Target, the tRNA(fMet)-specific endonuclease VapC from Thermaceae: MKIVLDTNVLIAALLKKGKAYRLVVTFGLEKERFEIVTAIEQLNELKRVLREKFPGVLSPQEIGHFISLFRQAAILVRPTQGVKASPDPDDDIILAIAVASKADYLVSGDKNHLLQLKKINSTKIVSLSWLLKKIAPYGR

Starting binder, a 116-residue nanobody: EVQLVESGGGLVQPGRSLTLSCAASGFTVSSYDMGWYRQAPGKQRELVAAILDGLTYYADSVKGRFTISRDNAKNSIYLQMNSLRPEDTALYYCAAGKSGSSKLYWGQGTQVTVSS

A model of the two together, with the target as the first chain:
Amino acid sequence: MKIVLDTNVLIAALLKKGKAYRLVVTFGLEKERFEIVTAIEQLNELKRVLREKFPGVLSPQEIGHFISLFRQAAILVRPTQGVKASPDPDDDIILAIAVASKADYLVSGDKNHLLQLKKINSTKIVSLSWLLKKIAPYGR
Amino acid sequence: EVQLVESGGGLVQPGRSLTLSCAASGFTVSSYDMGWYRQAPGKQRELVAAILDGLTYYADSVKGRFTISRDNAKNSIYLQMNSLRPEDTALYYCAAGKSGSSKLYWGQGTQVTVSS
């Protein structure tokens, strides 16, 4: 099962040990219950957002450590060019990764507007809560 | 046009409380990541508190003393600051950005001074 994790989900996982942390770290990285898909463009965006929106939350060393672990665990793809399925151009990279990888799911935050798109090609766009129930119906 | 206007700053004694307000226009506060930042003289700007999709974040220096909140009907966010200390003295900014984007829109700031 291949999953693309929206950048805001990765950020949430780094800020607090809640639902996003359980999905990304516990089930994705440690228990390997699914294959994570990403691209260099997403990793660069993640680093930039952490540096600019969340100064002082993580040290440069902590950011670099997470990026290294995430990159080692994930499948890297080249995003499909020209994907513009959302009115928000900031979504283009995440959608392009989903298209390029033929991911089963694209996971976004529970209240994220991207959920209204429902799918792109064969990739279903789902909430954090929905996917957690699918992969860990008893919280484990 | 995105605009953020802070208010509620002032001079207070240590141990007292203040509530900062940030009125937003040009976007809906529930659809953006919202945060409070502060900058003391000679120091770098730091994130104090944020409301993101699905979570609330606080810097360690303010946990248990400060509370960020959102009022969608007034399109505003607030920072309740309790048990104020001299080291909380700073220019406080409201900021907003789309989820997953590094771009932030900033208010002009409101000064908080905690002094005997």

The site combined helical residues of the target (including N8, A12, L15, E45, R48, V49, E52 and K53) with its loops around F54, D88 and G109 to H113. Numbering is sequential along each chain, so it follows no antibody scheme. All structures and binding effects here were computed and would need experimental confirmation.

In step 1, S31N+Y57F was predicted to leave the nanobody a far poorer binder than the starting design, which remained the running best. Binder S31 in CDR1 had no steady contact, while Y57 in CDR2 lay against target L15 and V57. Phenylalanine kept the ring and dropped only the hydroxyl, so those contacts offered no clear explanation, and the variant could not be placed reliably on the target.

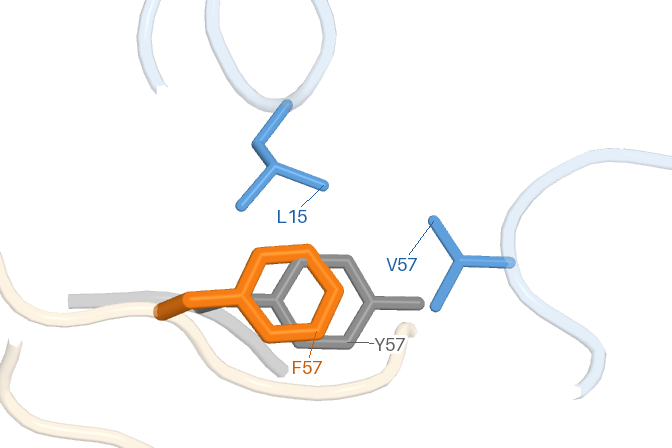
Binder Y57F near target L15 and V57, with the old side chain gray, the new one orange and target residues blue. The close-ups each come from a single predicted structure, whose polar contacts are dashed; the description keeps to bonds found in a majority of the models.

In step 2, T56V+S99R+L104Y strongly disfavored predicted binding. Binder T56 had grazed target K16, S99 had hydrogen-bonded to target N8, and L104 had rested on target K53. No dependable pose emerged. Arginine may have been too long for the space beside N8, though the other mutations could also have contributed.

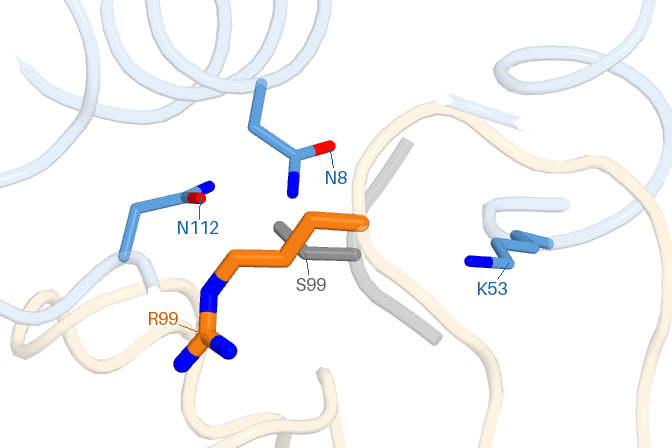
Binder S99R with target N8, K53 and N112.

The step 3 sequence, containing D53L+S99L, was modelled as binding much more loosely. Binder D53 had hydrogen-bonded to the target backbone at K111 and N112, and S99 to target N8. A leucine side chain cannot make such bonds, which plausibly explained why the variant had no convincing pose.

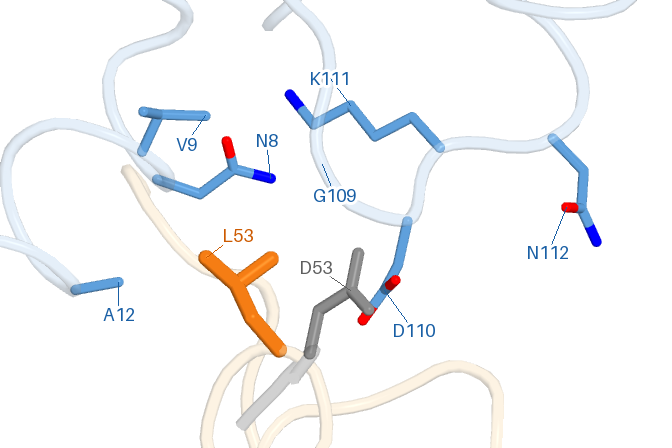
Binder D53L with target N8, G109, D110, K111 and N112.

The S101K+S102A variant of step 4 was expected to bind better and became the running best. In CDR3, binder K101 kept the backbone hydrogen bond to target K53, adding a salt bridge to target E45 and a hydrogen bond to the backbone of target D90. Binder A102 gave up serine's hydrogen bond to target E52 but still nestled against R48, V49 and E52.

Elsewhere, binder K98 gained salt bridges to target D88 and D90, while binder Y37 lost contact with target P55 and binder D53 lost contacts with target K111 and N112. Positive charge near the acidic patch was a likely benefit, although neither mutation was tested alone.

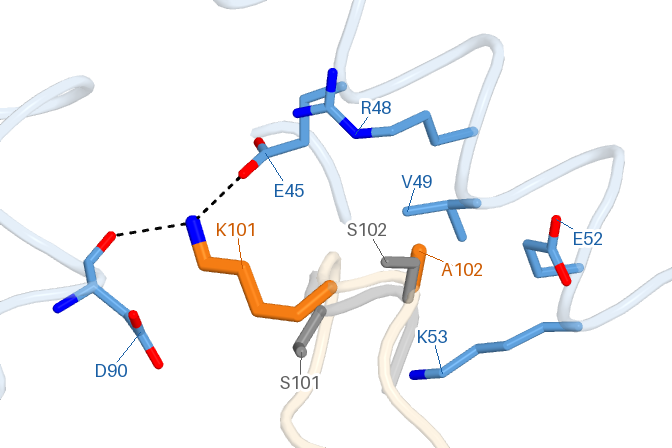
Binder S101K+S102A with target E45, R48, V49, E52, K53 and D90.

Against that running best, K98Q+K101A in step 5 was predicted to make a poorer binder. Both positions kept their backbone hydrogen bonds to target K53, but the salt bridges to target E45, D88 and D90 disappeared with the lysines. New contacts from binder D53 to target D110 and K111 apparently did not compensate.

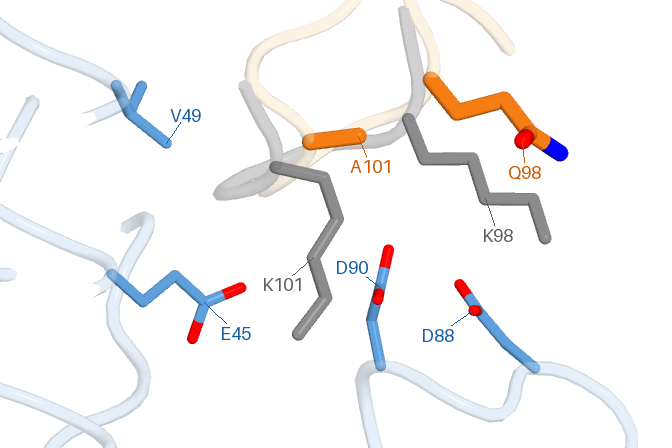
Binder K98Q+K101A with target E45, V49, D88 and D90.

In step 6, S99T+A102K within CDR3 heavily disfavored computed binding. Binder S99 had bonded to target N8, and A102 had sat against target R48, V49 and E52. Lysine might have crowded that helix or repelled R48, and threonine's extra methyl might have disturbed the N8 bond. Without a trustworthy pose, both remained guesses.

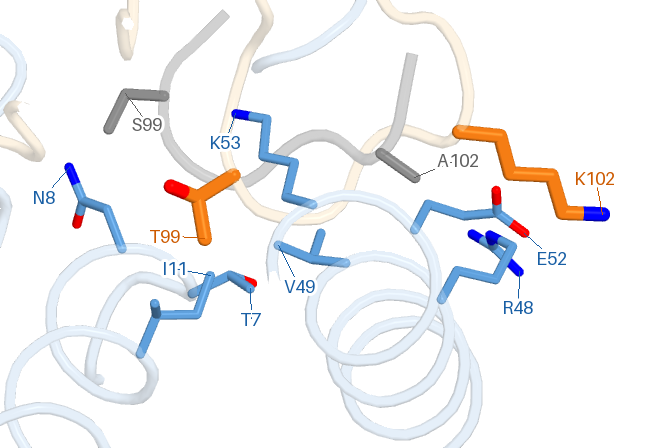
Binder S99T+A102K laid onto the earlier design's pose, near target N8, R48, V49 and E52.

The sequence containing D33N+K101S, step 7, was predicted to bind far more loosely. Binder D33 had formed a salt bridge with target K53, and binder K101 another with target E45. Both charges were removed, and no reliable complex resulted. Since the starting design had managed with S101, suspicion fell on D33N or on losing both bridges together.

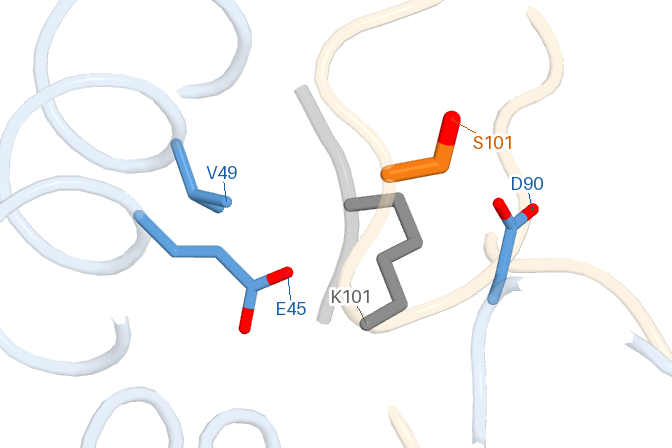
Binder K101S laid onto the earlier design's pose, near target E45, V49 and D90.

Step 8's G54D+L55F+K98Y variant was computed to bind better, and all three mutations joined the running best. Binder G54 had lacked a steady partner, whereas D54 formed a salt bridge with target K111. Binder F55 covered target A12, L15 and K16, as leucine had. Binder Y98 traded lysine's salt bridges for packing against target D88, D91 and H113, with hydrogen bonds to the latter two.

Binder S30 also gained a backbone hydrogen bond to target N112, and binder D33 and L52 picked up contacts with target N8. Tyrosine's ring and hydroxyl seemed to suit those polar loops, but the gain belonged to the combination.

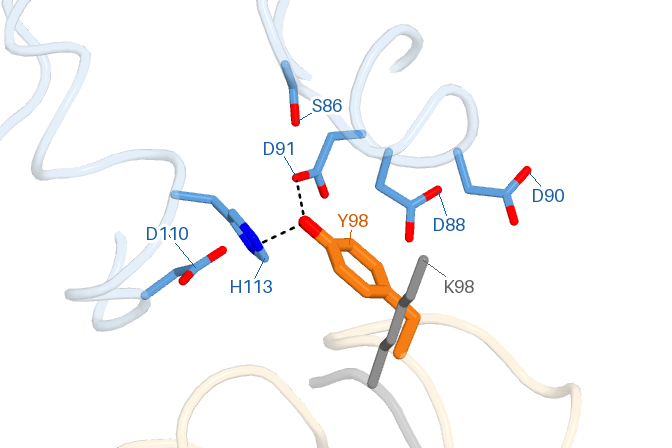
Binder K98Y with target D88, D90, D91 and H113.

In step 9, S30D+D53A was predicted to leave a much poorer binder than the running best. Binder D30 kept the backbone bond to target N112. Binder D53 had pressed against target G109, close to the like charges of target D6 and D110, whereas A53 hardly reached G109. Binder L52 also lost its packing with target N8 and I11, and G100 its backbone bond to N8. Aspartate may have helped seat CDR2 despite its acidic neighbors.

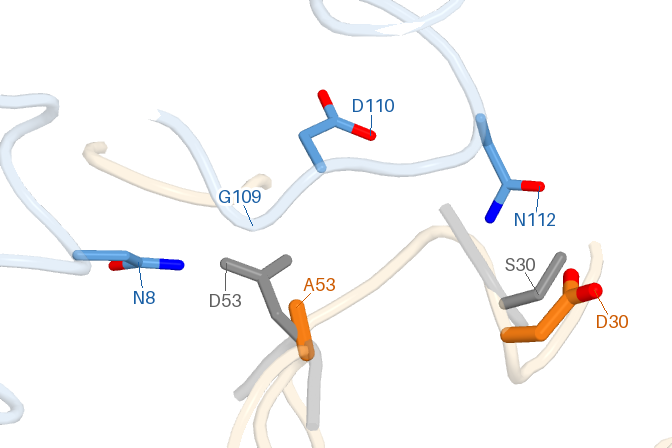
Binder S30D+D53A with target N8, G109, D110 and N112.

In step 10, S31D+A102I sharply disfavored modelled binding. Binder S31 had only brushed target N112 and H113. Binder A102 had fitted against target R48, V49 and E52, its backbone bonded to target E45. The variant had no credible pose, but as in step 6, a bulky residue at 102 may have lacked room.

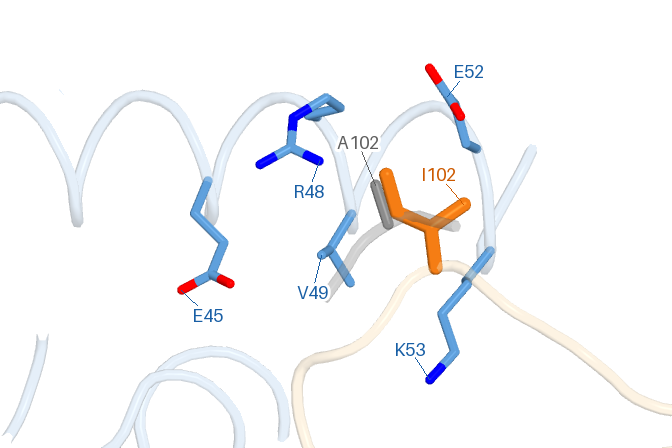
Binder A102I with target E45, R48, V49, E52 and K53.

The step 11 sequence, containing S31L+G97S, was predicted to bind more tightly and became the running best. Binder L31 turned a glancing contact into packing against target N112 and H113. Binder S97 hydrogen-bonded to and leaned on target K53, which glycine had scarcely touched, and binder D33 now packed against that lysine too. Filling these gaps apparently outweighed the loss of backbone bonds from binder Y98 to target K53 and from binder G100 to target N8.

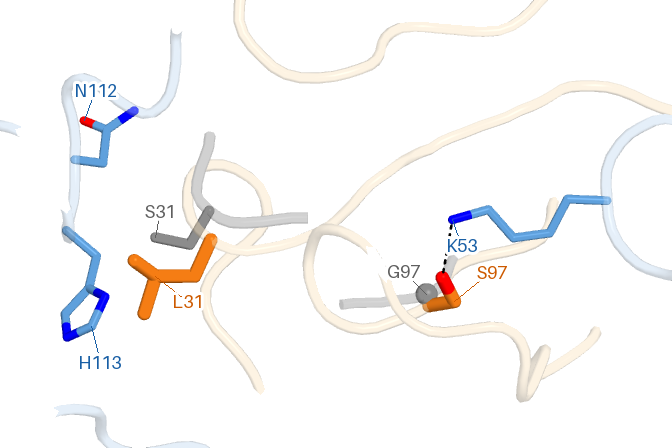
Binder S31L+G97S with target K53, N112 and H113.

The L52Y+D54Y+Y98N variant of step 12 was expected to bind worse. Binder Y52 gained a hydrogen bond to target K53 but lost leucine's contact with target I11. Binder Y54 left target K111 for N8, V9, G109 and L128, and binder N98 lost the packing against target D88. Binder D33, F55 and Y57 also lost packing with target K53, K16 and L15, respectively. The new rings may have made their contacts at their neighbors' expense.

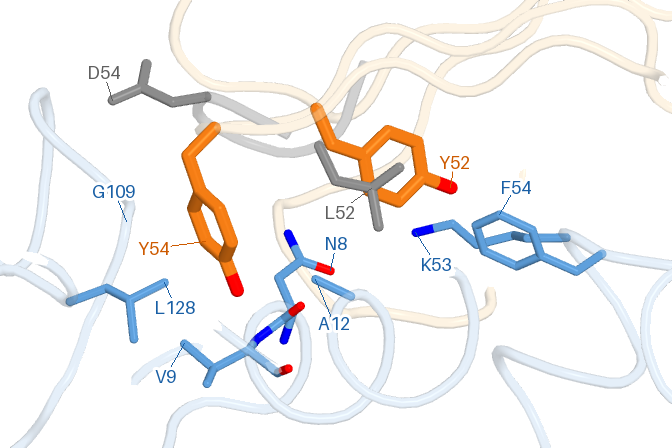
Binder L52Y+D54Y with target N8, V9, K53, F54, G109 and L128.

Against the running best, L31P+Y98F+L104R in step 13 was predicted to give a far poorer binder. Binder P31 kept contact with target H113 but lost N112, F98 lay against target D88 and D90, and R104 added a hydrogen bond to the backbone of target E52. Binder F55 lost target L15 and K16 while gaining L128. Proline might have distorted CDR1, but the contacts did not clearly account for so large a drop.

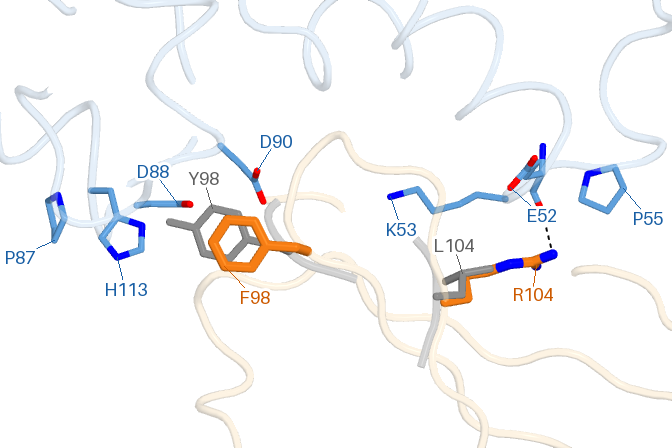
Binder Y98F+L104R with target E52, K53, D88, D90 and H113.

In step 14, S97T+G100I+K101E within CDR3 greatly disfavored predicted binding. Binder T97 lost the hydrogen bond to target K53, while I100 pressed against target T7, N8, I11, V49 and F54. Binder E101 bonded to target T7 but forfeited the E45 salt bridge and sat near the like charge of target D6. The pose shifted, and binder D33 lost its hold on target N8 and K53. Added bulk and reversed charge were both plausible causes.

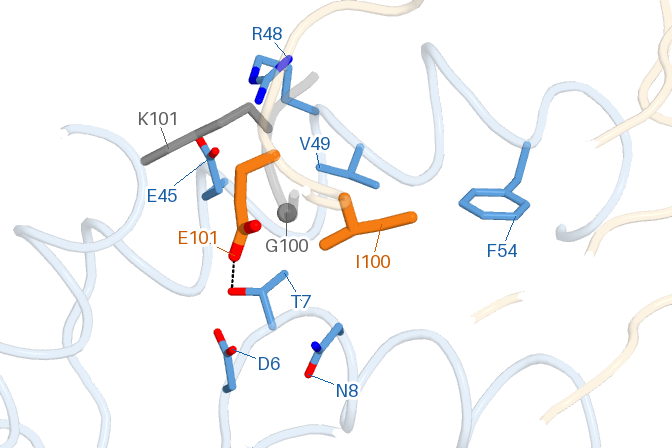
Binder G100I+K101E with target D6, T7, N8, E45, V49 and F54.

The sequence containing S30Y+Y98M, step 15, was modelled as binding more loosely. Binder Y30 bonded to the backbone of target K111 in place of the earlier bond to N112. Binder M98 only skimmed target K53, D88 and D90, where tyrosine had rested on D88. A flexible chain may have been a poor substitute for the ring.

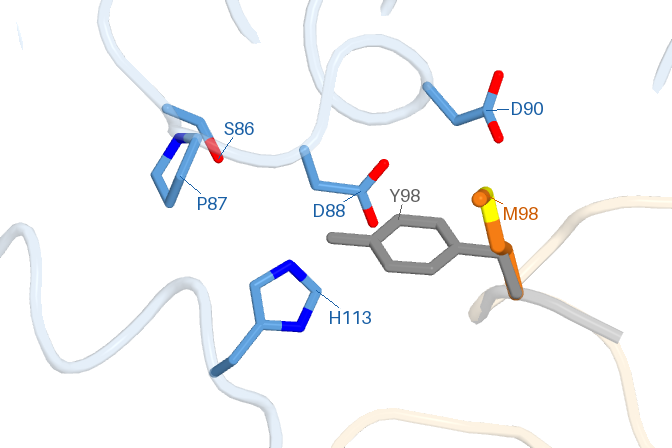
Binder Y98M with target S86, P87, D88, D90 and H113.

The D53G+Y98K+K101S variant of step 16 was computed to bind far worse. Binder G53 lost aspartate's hydrogen bond to target N8 and its packing with G109 and D110, and S101 lost the salt bridge to target E45. Binder K98 did not recover its earlier bridges to target D88 and D90, suggesting that those had depended on context, possibly on binder K101.

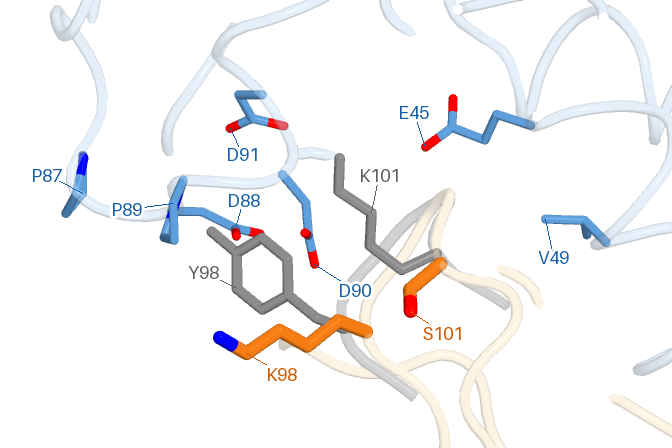
Binder Y98K+K101S with target E45, V49, D88, P89 and D90.

The best design overall came from step 11. It carried S31L+G54D+L55F+G97S+K98Y+S101K+S102A and was predicted to bind far better than the start, with a confidently modelled interface.

Final sequence: EVQLVESGGGLVQPGRSLTLSCAASGFTVSLYDMGWYRQAPGKQRELVAAILDDFTYYADSVKGRFTISRDNAKNSIYLQMNSLRPEDTALYYCAASYSGKAKLYWGQGTQVTVSS

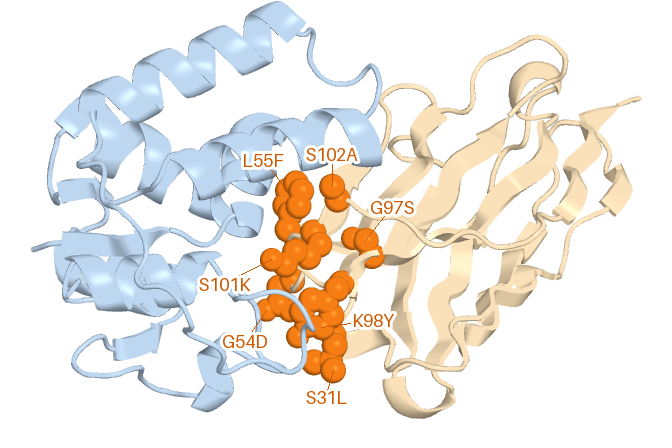
The whole final complex, with the target pale blue, the binder pale orange and side chains that differ from the start as orange spheres.

The predictions favored a binder that surrounded target K53 and N8 with short polar side chains: D33 reaching both, S97 bonding to K53, and D53 and S99 bonding to N8. They also favored lysine at binder 101, facing target E45, and a small residue at 102 against the helix. Around this core, binder Y37 and L104 flanked target K53, while the leucines and aromatics at binder 47, 52, 55 and 57 covered the hydrophobic surface of target I11, A12, L15, F54 and V57. At the loops, binder L31 met target N112 and H113, D54 met K111, and Y98 met D88, all through packing in the final model.

Every step combined mutations, so these preferences remained inferences. With that caveat, the predictions argued against enlarging binder positions 99 or 102, removing the aspartates at 33 or 53, replacing tyrosine at 98, and neutralizing or reversing the charge at 101.